Nanobody substitutions against a DUF2489 domain-containing protein

The target is a DUF2489 domain-containing protein from Paraburkholderia saeva, possibly one domain of a longer chain.

Target sequence: MSEEIAVPEGIKNKALWRKHCRKIHARAKDLVEGRLGIIEAARVICLLAIWTRVENEPVFQVFGAIDRETCYLPVGAVRAHWTPEALTREDVVIHASEIRWRNQAIAAAATLVEQYKWAGR

Starting nanobody: EVQLVESGGGLVQTGDSLRLSCAASGSISEFSLMAWFRQAPGKQRELVARVLLNGSTDYADFAKVRFTISRDTAKQTVYLQMSSLRPEDTAVYYCAVRLEIDPYWGQGTQVTVSS

The predicted pose of the binder on its target:
Amino acid sequence: MSEEIAVPEGIKNKALWRKHCRKIHARAKDLVEGRLGIIEAARVICLLAIWTRVENEPVFQVFGAIDRETCYLPVGAVRAHWTPEALTREDVVIHASEIRWRNQAIAAAATLVEQYKWAGR
Amino acid sequence: EVQLVESGGGLVQTGDSLRLSCAASGSISEFSLMAWFRQAPGKQRELVARVLLNGSTDYADFAKVRFTISRDTAKQTVYLQMSSLRPEDTAVYYCAVRLEIDPYWGQGTQVTVSS
Repeated sequence: MSEEIAVPEGIKNKALWRKHCRKIHARAKDLVEGRLGIIEAARVICLLAIWTRVENEPVFQVFGAIDRETCYLPVGAVRAHWTPEALTREDVVIHASEIRWRNQAIAAAATLVEQYKWAGR
Repeated sequence: EVQLVESGGGLVQTGDSLRLSCAASGSISEFSLMAWFRQAPGKQRELVARVLLNGSTDYADFAKVRFTISRDTAKQTVYLQMSSLRPEDTAVYYCAVRLEIDPYWGQGTQVTVSS
């Protein structure tokens, strides 16, 4: 059973920090269970990692690497503003990136689900 | 809605410097990513530089030595300082920002470098 991690030094709002940890657990679980795409998960988990001061830990660096590679790709709601021709070209890159990162992303997310299980209550 | 206003482009000579500016309508401290991209005629849009919320930066290989991305939270502005400009740097330069997942783009500013 995972234990609550120590609140990082310099965190002023401990309740907000705990909310962000709950979101790490929830978003990691969403990825593992197929409710969230790999690129979208990387974007949100990287932001949460910065807010909770864990962005340099190896499990979070997997999502950092994904985001670095894919940060410009049209995933999510922005797709409605792209032409079908442009989306067809970008979807080749999106699909290739998701295939390349799938195993690492799912493994990292599963680790986060266990590490942050304490926050999921 | 986030609005981005780019400025600082223009016609310059090889070896010149330019500073591009991108002013945002909201607080840039809320953006998880701020970046510059460029698109030359007939080429795909490519990343030039990005800065993350924690201040870390990433550069494309062609930009690592000659270009610097920075931000000024007091002015809600992100900058691209370009030095030693070359004709191959001719492109439309775009500012992009991201809150969580969805990026927002500026309309671009033209940079033309003559020999």

The target's site combines helical residues (E40, R43, V44, L47, I50, W51, D67, R68, A77, V78) with loop residues (E55, C71, Y72, V75, G76, W82). Numbering is sequential along each chain, not an antibody scheme. All structures and binding changes here are computational predictions, not measurements. Each mutant is made from and compared with the template, the best nanobody up to that point.

1. Q: R98 in CDR3 forms a salt bridge with target D67 and lies against target R43, despite their like charges. What does R98→K do? A: Predicted affinity decreases sharply, and the model finds no reliable binding mode. Lysine keeps the charge, so arginine's longer reach and flat guanidinium group probably matter.

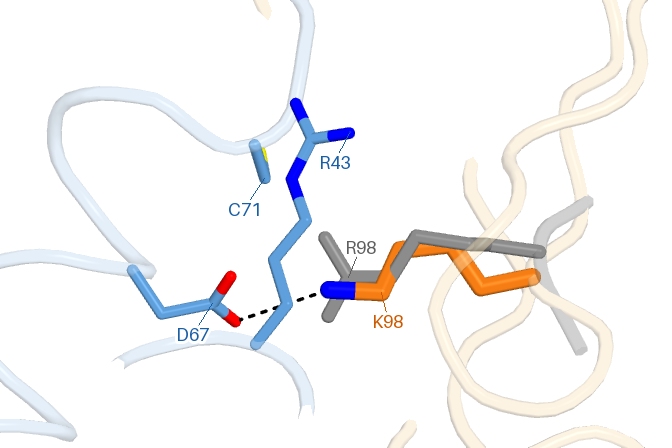
R98→K near target R43, D67 and C71, with the old side chain gray, the new one orange and target residues blue. These views use one predicted model apiece and draw its polar contacts as dashes; the discussion ignores those that don't recur across predictions.

2. Q: S32 in CDR1 touches target L47, and D58 in CDR2 forms a salt bridge with target R68. How does S32→I/D58→E fare? A: It is predicted to be very damaging, leaving the complex uncertain. Isoleucine may crowd L47, or the longer acid may fit poorly, but the effects cannot be separated.

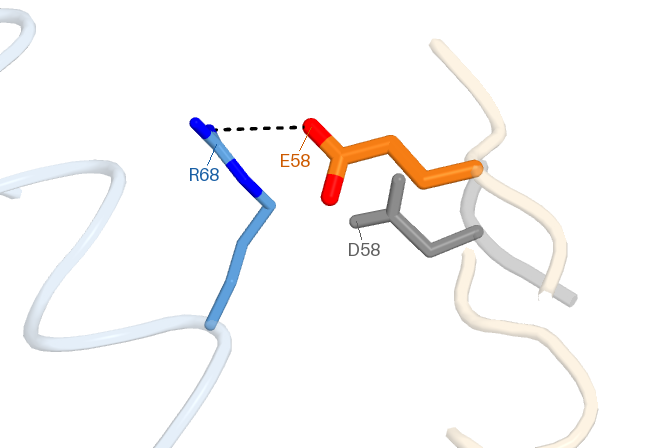
D58→E beside target R68.

3. Q: S32 meets target L47, while I101 in CDR3 rests on target E40 and makes a backbone hydrogen bond to target R43. What follows from S32→Y/I101→P? A: The pair is computed to be strongly unfavorable, with no dependable placement. Tyrosine adds considerable bulk and proline constrains the backbone, so either could be responsible.

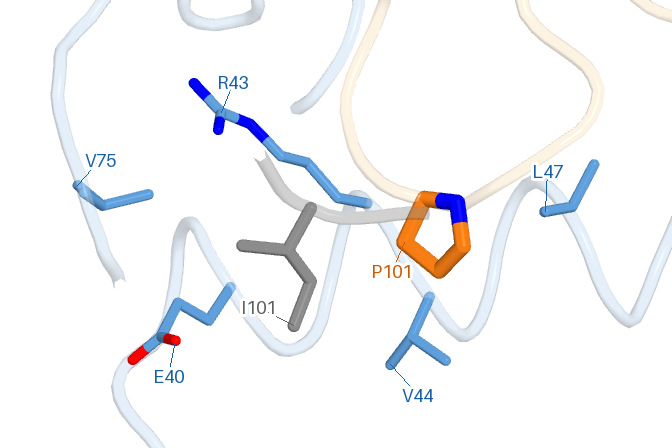
I101→P among target E40, R43, V44, L47 and V75.

4. Q: N54 in CDR2 touches target I50 and hydrogen-bonds to target E55. What is the effect of N54→P? A: It is predicted to weaken binding. Proline still reaches I50 but cannot donate the hydrogen bond. Binder L33 also loses target C71, and binder L53 loses target I50, suggesting a shift in the loops.

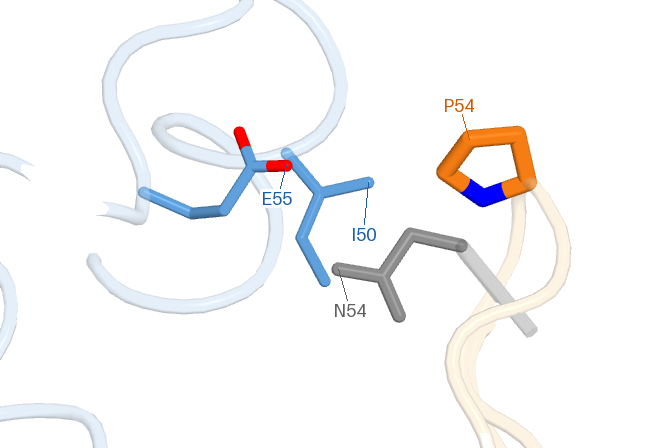
N54→P near target I50 and E55.

5. Q: R50 in CDR2 lies against the like-charged target R68, and I101 contacts target E40 and R43. What happens with R50→G/I101→M? A: Predicted affinity decreases steeply, and no convincing complex emerges. Glycine may loosen the strand, or unbranched methionine may fit less well than isoleucine. Neither is tested alone.

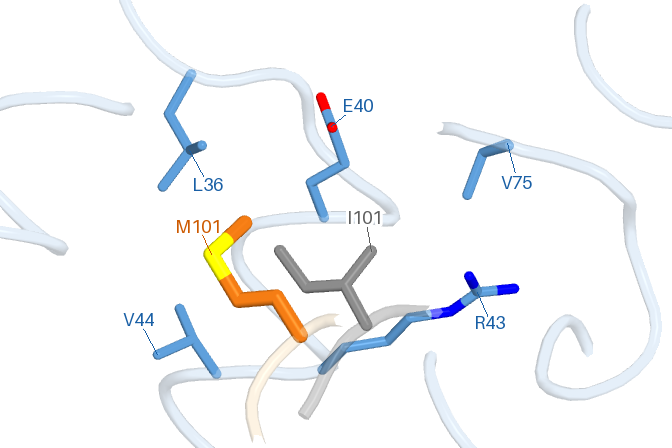
I101→M among target L36, E40, R43, V44 and V75.

6. Q: N54 contacts target I50 and E55. How does N54→F compare with the template? A: It is computed to be unfavorable. The ring touches I50, and target C71 trades binder L33 for binder F37. As with proline, the E55 hydrogen bond is lost, so a polar side chain may suit this position better.

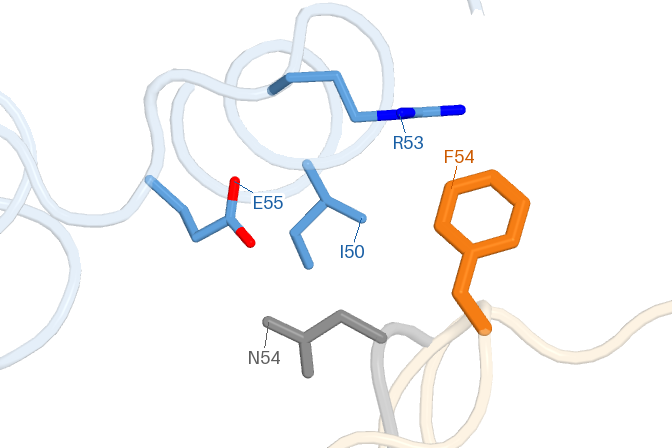
N54→F near target I50, R53 and E55.

7. Q: I101 sits against target E40, its backbone bonded to target R43. What does I101→D do? A: It is predicted to weaken binding greatly, and the nanobody's position becomes uncertain. Aspartate removes nonpolar surface and brings a negative charge near E40, both plausible causes.

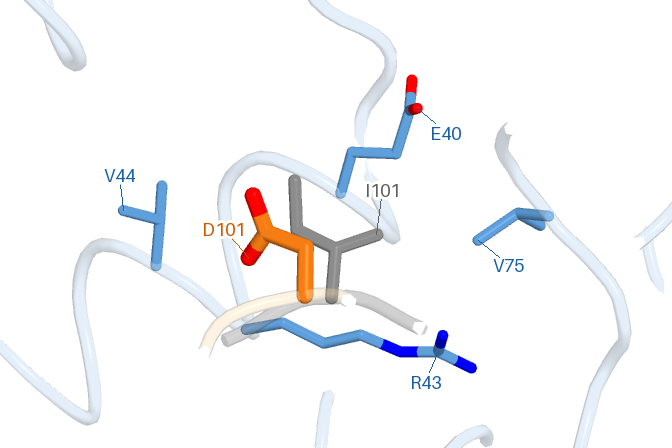
I101→D laid onto the template's pose, with target E40, R43, V44 and V75.

8. Q: N54 meets target I50 and E55, and I101 meets target E40 and R43. How does N54→F/I101→M fare? A: It is predicted to be severely damaging, with no trustworthy binding mode. N54→F alone cost less, which suggests that methionine adds to the harm.

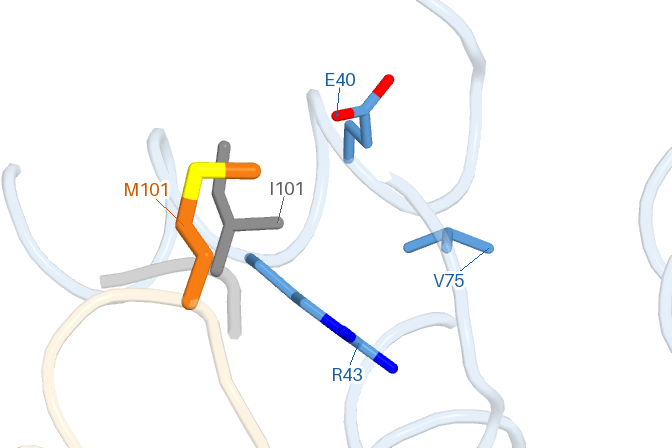
I101→M near target E40, R43 and V75.

9. Q: D58 pairs with target R68 through a salt bridge. What follows from D58→F? A: Predicted affinity decreases. The ring only grazes R68, and losing the charge pair is the likely cost. In CDR3, E100 gains target V44 while D102 loses target V78.

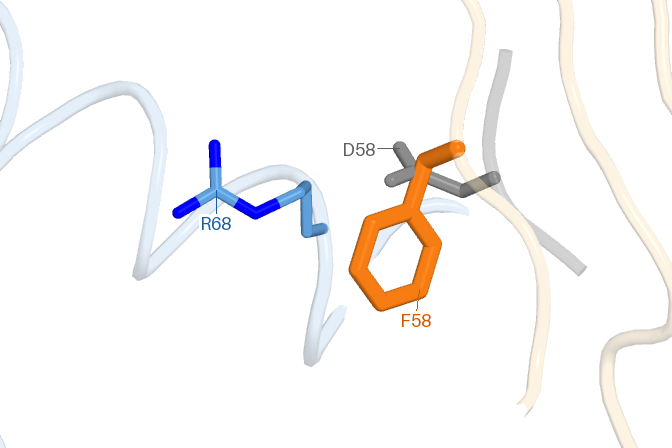
D58→F beside target R68.

10. Q: In CDR3, I101 contacts target E40 and R43, and P103 touches target V78. What is the effect of I101→V/P103→V? A: The pair is predicted to strengthen binding and becomes the template. V101 keeps the backbone bond and nestles against E40 and R43, while V103 meets target Y72. Binder R50 gains a hydrogen bond to target R68's backbone, and binder E100 moves from target L47 to V44. Replacing proline may let the loop settle better, though neither substitution is isolated.

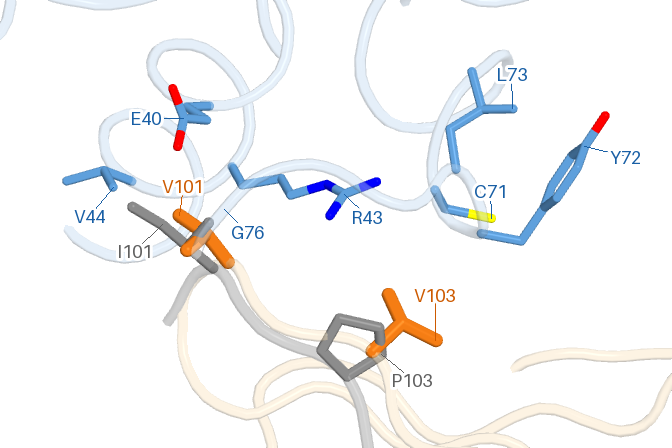
I101→V/P103→V with target E40, R43, V44, C71, Y72, L73 and G76.

11. Q: R50 now touches target C71 and R68, bonding to the latter's backbone while lying near its positive charge. What does R50→S do? A: Predicted affinity increases, and this mutant becomes the template. Serine makes no lasting contact, and binder V101 shifts its packing from target R43 to V75. Relief of charge repulsion or crowding probably outweighs the lost hydrogen bond.

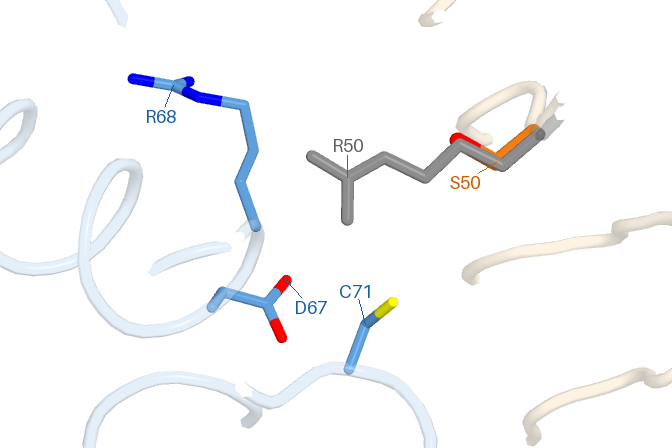
R50→S near target D67, R68 and C71.

12. Q: D58 now only brushes target R68, while V101 touches target E40 and V75 and bonds through its backbone to target R43. What happens with D58→E/V101→D? A: The pair is computed to be highly unfavorable, and no reliable complex forms. Aspartate at 101 was very damaging alone in an earlier prediction, making it the likelier cause.

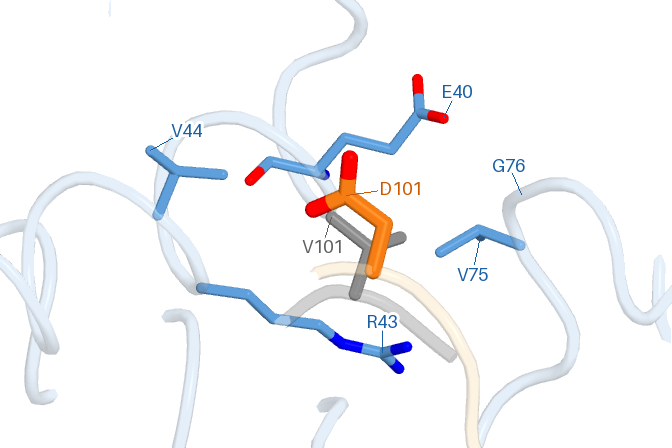
V101→D laid onto the template's pose, with target E40, R43, V44, V75 and G76.

13. Q: L53 in CDR2 touches target W51, and V101 contacts target E40, R43 and V75. How does L53→I/V101→I fare? A: It is predicted to be advantageous and is carried forward as the template. I53 lies against target L47 and I50, and I101 adds target V44 to valine's contacts. Fuller nonpolar packing may explain the gain, which belongs to the pair. Binder N54 loses its bond to target E55, so that bond appears dispensable here.

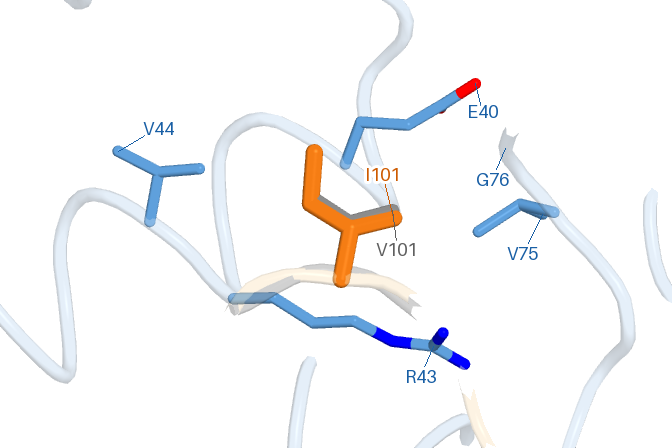
V101→I among target E40, R43, V44, V75 and G76.

14. Q: I53 rests on target L47 and I50, and I101 on target E40, V44 and V75. What follows from I53→W/I101→F? A: Predicted affinity decreases drastically, with no credible placement. One or both rings are probably too large for the spaces that isoleucine fills.

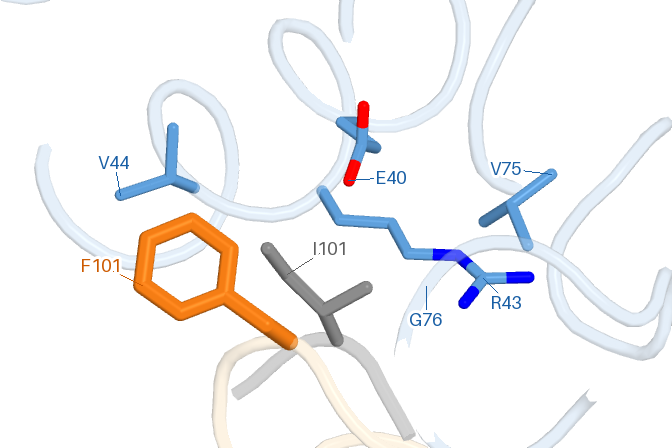
I101→F among target E40, R43, V44, V75 and G76.

15. Q: S32 touches target L47, and I53 touches target L47 and I50. What is the effect of S32→N/I53→T? A: It is predicted to weaken binding substantially. N32 still meets L47, but T53 only skims L47 and target W51. Binder D102 also loses its packing against target A77 and its bond to target V78's backbone. Reduced nonpolar coverage is a plausible cause, though asparagine may contribute.

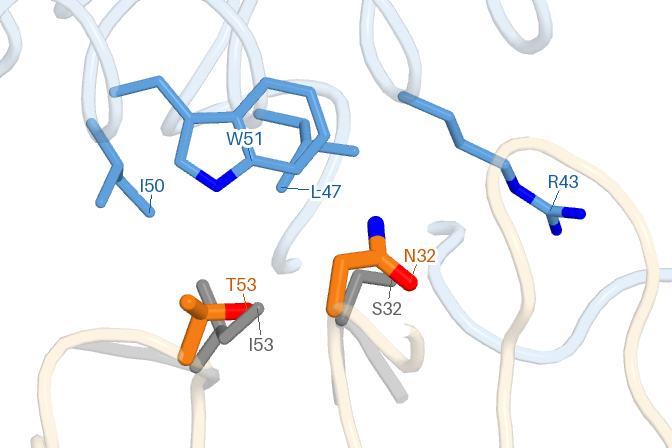
I53→T/S32→N near target R43, L47, I50 and W51.

16. Q: E30 in CDR1 has no persistent target partner, and V103 touches target Y72. What does E30→D/V103→P do? A: The pair is predicted to be very damaging. D30 stays out of contact, while P103 returns to target V78. Binder I101 loses target V75, and binder D102 loses its A77 packing and V78 backbone bond on the target. These CDR3 changes point to proline, without ruling out a role for D30.

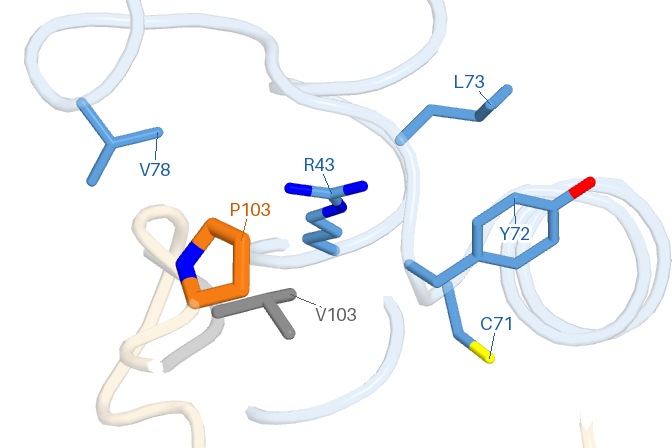
V103→P near target R43, C71, Y72, L73 and V78.

17. Q: In CDR3, E100 touches target V44 and Y104 touches target V78. How does E100→R/Y104→G fare? A: It is computed to be strongly unfavorable, leaving the binding mode unresolved. Arginine reverses a charge on a loop that faces target R43, and glycine removes the ring against V78. Either could account for the loss.

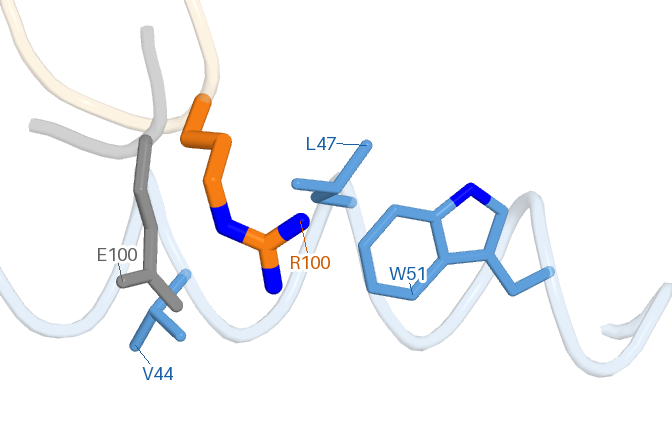
E100→R near target V44, L47 and W51.

The best design overall is mutant 13, which differs from the start by R50→S/L53→I/P103→V, with isoleucine restored at 101. Its predicted affinity is far higher than the start's, and its interface is modelled with confidence.

Final nanobody: EVQLVESGGGLVQTGDSLRLSCAASGSISEFSLMAWFRQAPGKQRELVASVLINGSTDYADFAKVRFTISRDTAKQTVYLQMSSLRPEDTAVYYCAVRLEIDVYWGQGTQVTVSS

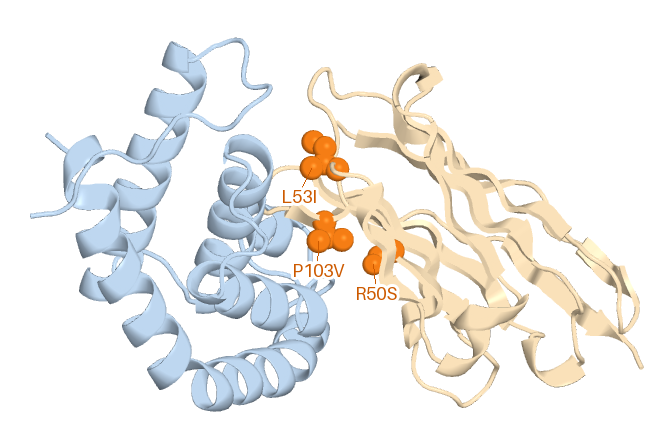
The final complex, with the target pale blue, the nanobody pale orange and side chains that differ from the start as orange spheres.

The predictions favor an interface carried largely by CDR3. Binder position 98 wants arginine, which pairs with target D67 and bonds to target C71's backbone. Position 101 suits a branched aliphatic residue, with isoleucine covering target E40, V44 and V75 while its backbone bonds to target R43. Valine at 103 joins framework F37 and W105 around target Y72. Binder D102 bonds to the backbone of target A77 and V78, flanked by binder E100 on target V44 and binder Y104 on target V78.

Outside CDR3, the predictions favor serine over arginine at binder position 50, near target R68, and isoleucine at 53 against target L47 and I50. They also support keeping S32, N54 and D58, although D58's salt bridge is absent from the final model.

The clearest things to avoid, by these predictions, are lysine at 98, aspartate at 101, proline or phenylalanine at 54, and phenylalanine at 58. Larger residues at 32, tryptophan or threonine at 53, proline, methionine or phenylalanine at 101, proline at 103, arginine at 100 and glycine at 50 or 104 are also suspect, but the evidence against them comes only from paired substitutions.